Biochemist: Our target is a bacterial acyl-CoA thioester hydrolase, and the binder is an antibody Fv, numbered sequentially along each chain.

The target sequence is: MEIWKHKIQYYETDKMGVTHHSNYIRWMEEARVDFMEKIGWSYTVLEENGIISPVTSIECKYVAGTTFAETISVETTIEELKNVKVRINYVMKNEEGKIVCKGASEHCFLDSNGTFISIAKKFPGFYEALSRSMEKED

The starting design is: VH: QVQLQESGPGLVKPSETLSLTCTVSGFSVTSRYLHWVRQAPGKGLEWLGVIRRSGSTSYNTPFTSRLTISVDTSKNQFSLKLSSVTAADTAVYYCARERSFAFDHWGQGTLVTVSS VL: EIVLTQSPDFQSVTPKEKVTITCRASQSVSNLLHWYQQKPDQSPKLLIKHAKILESGIPSRFSGSGSGTDFTLTINSLEAEDAATYYCQQSYSFPLTFGQGTKLEIK

How does it sit on the target?

Structural biologist: The structures, and every verdict on whether a change strengthens, weakens or maintains binding, come from computation rather than measurement. I'll mark antibody residues VH or VL; unmarked residues are the target's.

The Fv mainly covers the target's C-terminal helix and acidic tail. On the helix, VH Y33 hydrogen-bonds to E128 and S131, while VH R52 pairs with E128 and VH E98 with R132. VH F101 lies against I39, A129 and R132. Along the tail, VH R32 forms salt bridges with E135 and D138, and VH R97 with D138. VL L32 rests on I39, and VL F94 on E128.

Biochemist: What happens with VH Y33E + VL N31D?

Structural biologist: The pair is predicted to destabilize the complex severely. The candidate cannot be placed reliably, so its contacts are unknown. VL N31 only grazes E37 and K38, whereas VH Y33 adds packing against E128 and R132 to its hydrogen bonds. Trading that ring for an acid beside E128 is a plausible cause, but the two changes aren't separated. The start remains the current lead.

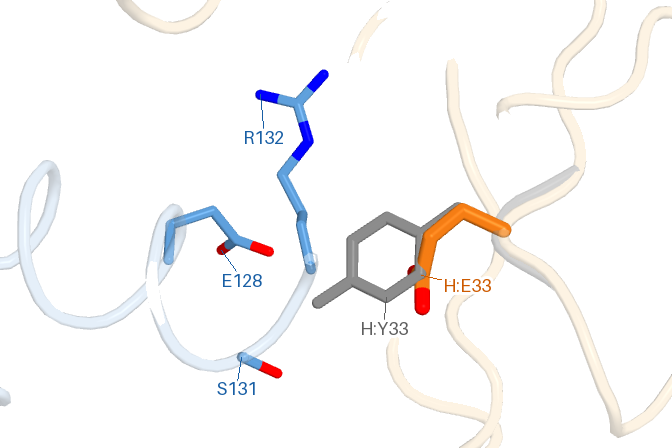
VH Y33E is laid onto the earlier design's pose, with the old side chain gray, the new one orange, and target E128, S131 and R132 blue. Only one of the repeated predictions is pictured each time, with dashes for its possible hydrogen bonds; the text goes by what most predictions agree on, which may be fewer bonds.

Biochemist: And VL N31R?

Structural biologist: Computed binding is essentially unchanged, so the current lead stays. The arginine reaches from CDR-L1 to form a salt bridge with D34, but also comes near the positive K38. Elsewhere, VH R32 and VH R97 lose their salt bridges to D138. The gains and costs may simply cancel.

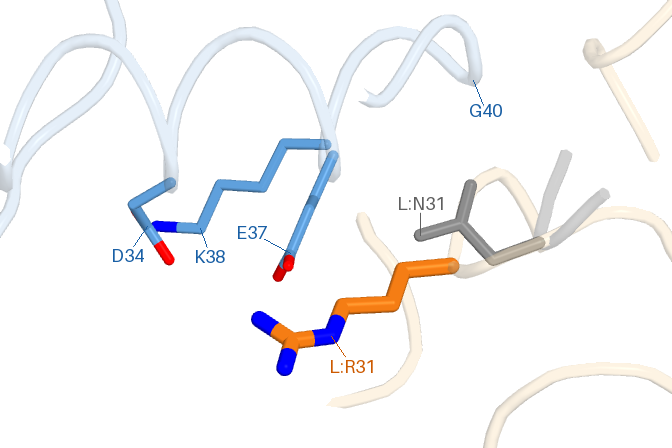
VL N31R is shown with target D34, E37, K38 and G40.

Biochemist: How does VH R32N + VH F101L fare?

Structural biologist: It is strongly disfavored by the calculation, and no dependable arrangement emerges. In the current lead, VH R32 holds two tail acids and the backbone of K136; asparagine is shorter and uncharged. VH F101 spans I39, A129 and R132; leucine lacks its broad, flat face. Either loss could matter, and this candidate can't tell us which.

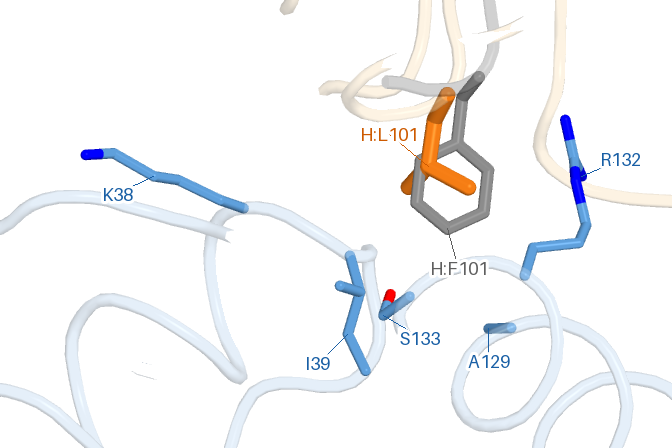
VH F101L is shown with target K38, I39, A129, R132 and S133.

Biochemist: What about VL F94Y?

Structural biologist: Computed binding goes down sharply. The CDR-L3 phenylalanine lies against E128, and tyrosine adds only a hydroxyl. Perhaps that polar group finds neither room nor a partner, but without a trustworthy model of the complex, the contacts can't settle it.

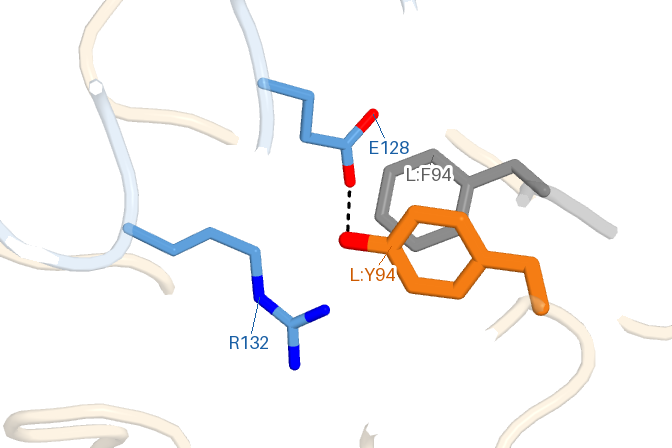
VL F94Y appears beside target E128 and R132.

Biochemist: What does VH Y33K do?

Structural biologist: The calculation disfavors it heavily and leaves its position on the target uncertain. Lysine might seem a good partner for E128, but this CDR-H1 site also borders the positive R132. I infer that charge cannot substitute for a ring that packs and a hydroxyl that hydrogen-bonds.

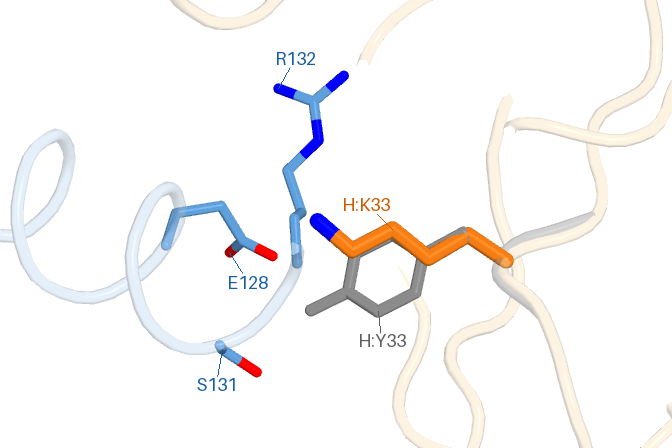
VH Y33K is laid onto the earlier design's pose near target E128, S131 and R132.

Biochemist: And VL Y92M?

Structural biologist: That is predicted to stabilize the complex. The tyrosine in CDR-L3 hardly meets G40, while methionine settles against it. Glycine leaves its backbone exposed, and a flexible, nonpolar side chain probably follows that surface more closely than a rigid ring. This candidate becomes the current lead.

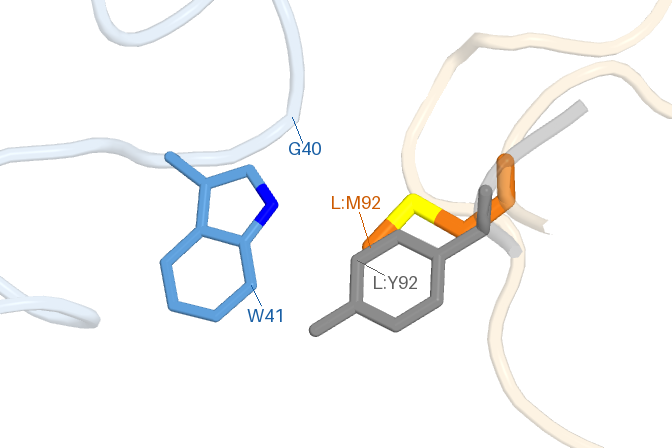
VL Y92M is shown with target G40 and W41.

Biochemist: On that background, what comes of VH R52D?

Structural biologist: Computed binding falls steeply, with no reliable placement of the Fv. The CDR-H2 arginine lies along E128 and forms a salt bridge with it. Aspartate is much shorter and has the same charge as E128, so it likely replaces attraction with repulsion. The arginine stays.

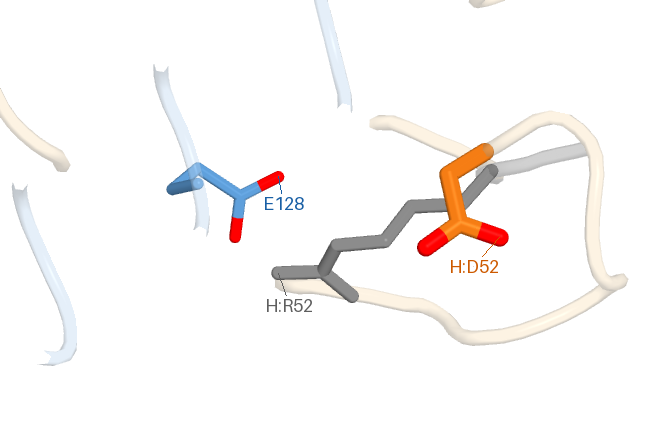
VH R52D is laid onto the earlier design's pose beside target E128.

Biochemist: What about VH G26L + VH R99F?

Structural biologist: The pair is strongly favored by the calculation. In CDR-H3, the salt bridge from VH R99 to E137 gives way to VH F99 packing against M1 and E135. VH S100 and VL H50 gain hydrogen bonds to E2, and VH R32 now rests on E135, although VH Y33 loses its packing with E128.

The new ring may suit the methionine and the nonpolar stem of the glutamate. VH position 26 has no persistent target contact as either glycine or leucine, but it could affect the shape of CDR-H1, so neither change gets sole credit. Both join VL Y92M in the current lead.

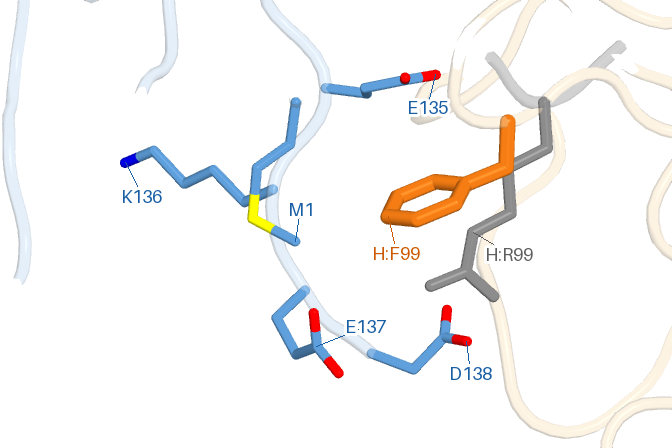
VH R99F is shown with target M1, E135, K136, E137 and D138.

Biochemist: How does VH Y33V compare with that?

Structural biologist: It is predicted to destabilize the complex greatly, and its own contacts are unresolved. In the current lead, the tyrosine still hydrogen-bonds to E128 and S131 and lies against S131 and R132. Valine is short and has no polar group, which suggests that hydrophobicity alone is not enough here.

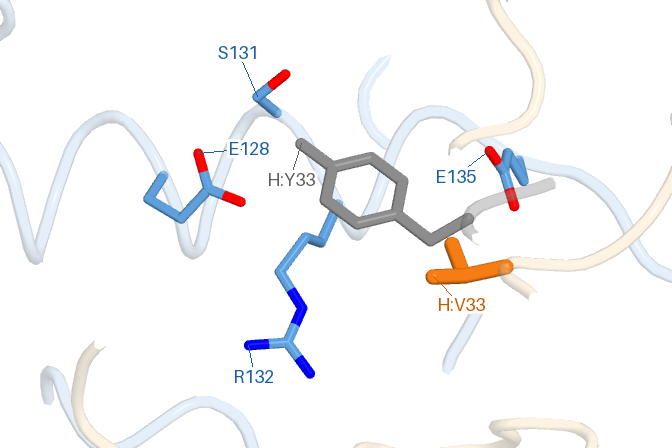
VH Y33V appears with target E128, S131, R132 and E135.

Biochemist: And VL N31Q?

Structural biologist: Computed binding goes up, and the change is carried into the current lead. Glutamine keeps the neutral amide and adds a methylene, yet it only brushes E37 and K38, just as asparagine does. The contacts don't explain the gain.

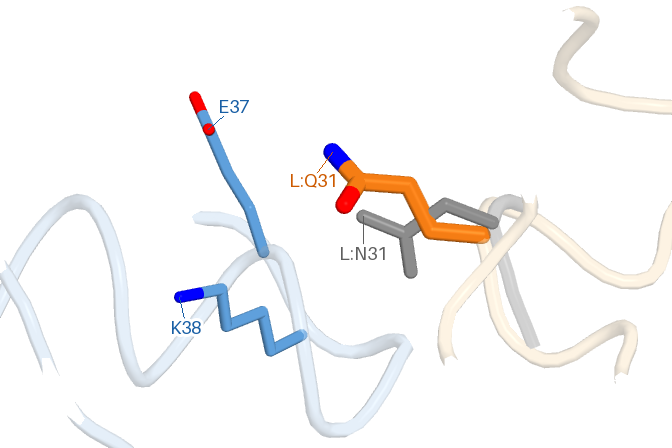
VL N31Q is shown near target E37 and K38.

Biochemist: What is the effect of VL F94T?

Structural biologist: The calculation disfavors it. The phenylalanine now covers both E128 and R132, whereas threonine makes no lasting contact with the target. VH Y33 also loses its hydrogen bonds to E128 and S131, so the VL ring may help hold that part of the interface in register. With tyrosine disfavored too, the site seems to prefer a plain, nonpolar ring, and phenylalanine is kept.

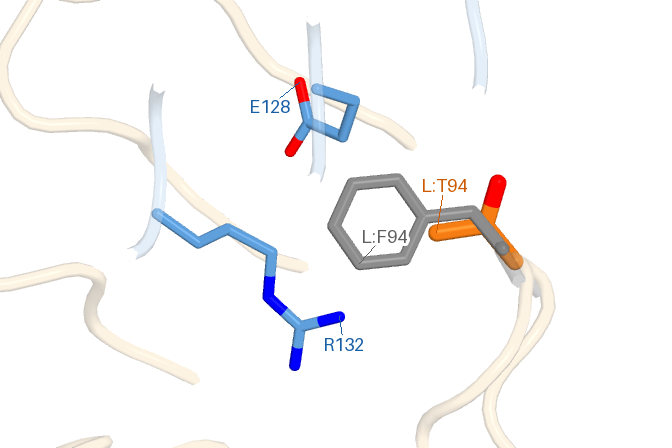
VL F94T is shown with target E128 and R132.

Biochemist: What about VH S100L + VL M92R?

Structural biologist: Computed binding goes down. VH S100 hydrogen-bonds to E2 and, through its backbone, to E135; leucine instead packs against S133 and E135. The VL arginine keeps methionine's contact with G40 and adds a hydrogen bond to its backbone.

The surroundings shift as well. New packing joins VH F101 to S133, VL Q31 to K38 and VL H50 to M1. However, VH R53 leaves M134, VH F99 leaves M1, and VL H50 loses its hydrogen bond to the K38 backbone. The new contacts apparently don't repay those losses, though I can't assign the cost to one change. Neither is kept.

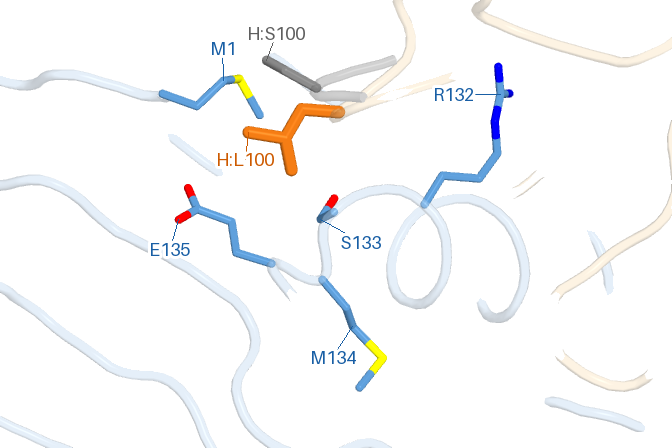
VH S100L is shown with the old binder laid onto the new pose, among target M1, R132, S133, M134 and E135.

Biochemist: How does VL L96Y do?

Structural biologist: A large destabilization of the complex is predicted. The CDR-L3 leucine scarcely reaches R132, while tyrosine hydrogen-bonds to it. But R132 loses both its salt bridge with VH E98 and its packing with VL F94. The bulkier side chain probably disturbs an arginine that is already well accommodated, so the leucine stays.

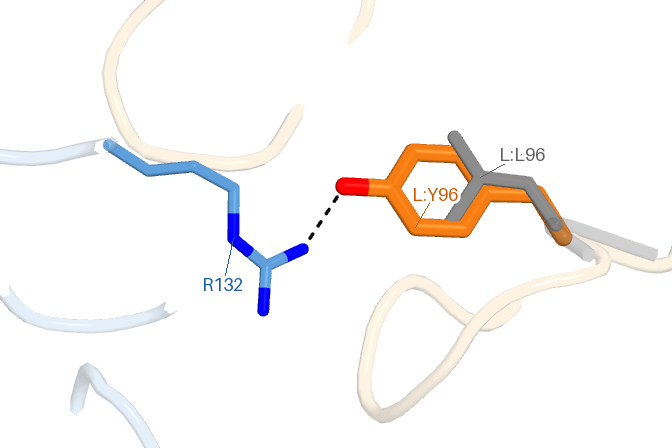
VL L96Y appears beside target R132.

Biochemist: And VH Y33D?

Structural biologist: Computed binding drops far below that of the current lead, and the model gives no dependable contacts. Aspartate presumably cannot reproduce tyrosine's hydrogen bonds or its packing against S131 and R132, and it would bring negative charge toward E128.

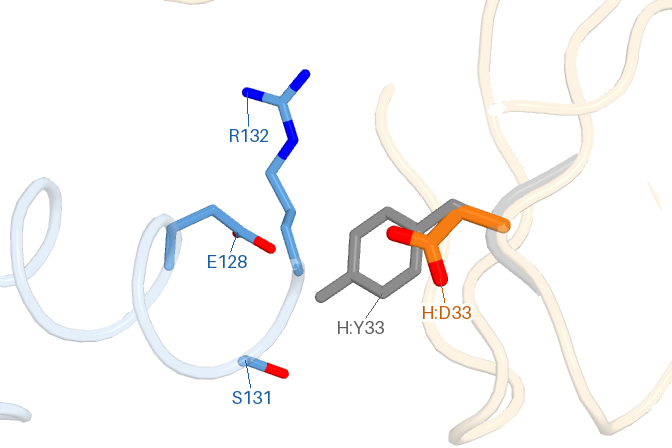
VH Y33D is laid onto the earlier design's pose with target E128, S131 and R132.

Biochemist: Which design ranks highest overall?

Structural biologist: The one carrying VH G26L + VH R99F + VL N31Q + VL Y92M. Its predicted binding is far stronger than the start's, and its interface is modelled with confidence.

Its sequence is: VH: QVQLQESGPGLVKPSETLSLTCTVSLFSVTSRYLHWVRQAPGKGLEWLGVIRRSGSTSYNTPFTSRLTISVDTSKNQFSLKLSSVTAADTAVYYCAREFSFAFDHWGQGTLVTVSS VL: EIVLTQSPDFQSVTPKEKVTITCRASQSVSQLLHWYQQKPDQSPKLLIKHAKILESGIPSRFSGSGSGTDFTLTINSLEAEDAATYYCQQSMSFPLTFGQGTKLEIK

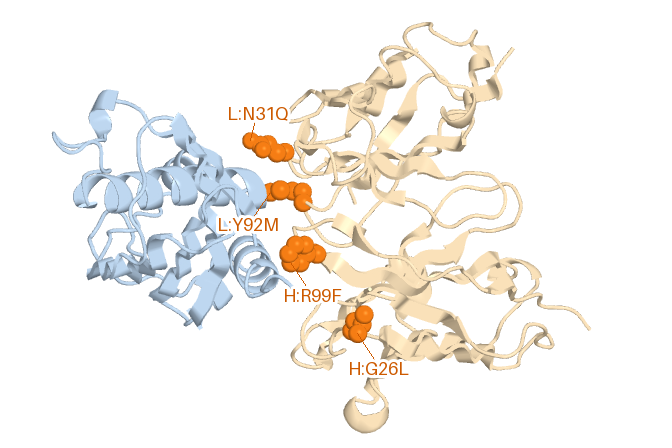
The whole final complex is shown with the target pale blue, the binder pale orange, and side chains that differ from the start as orange spheres.

Biochemist: So what does this target want from a binder?

Structural biologist: On the C-terminal helix, the predictions favor aromatic packing with matched charges: VH Y33 hydrogen-bonding to E128 and S131, VH R52 opposite E128, VH E98 opposite R132, and phenylalanines at VH 101 and VL 94. At the tail, the favored design keeps VH R32 and VH R97 against D138. It also reaches the target's N-terminus, with an aromatic VH F99 on M1 and the polar VH S100 and VL H50 bonded to E2. Nearby, the predictions prefer a flexible methionine at VL 92 against G40 and a neutral glutamine at VL 31.

They argue against charged or small replacements for VH Y33, reversing the charge at VH 52, adding a hydroxyl to VL F94 or removing its ring, and placing tyrosine at VL 96. An added hydrogen bond or salt bridge brings no assured gain in computed binding when established contacts are lost along with it.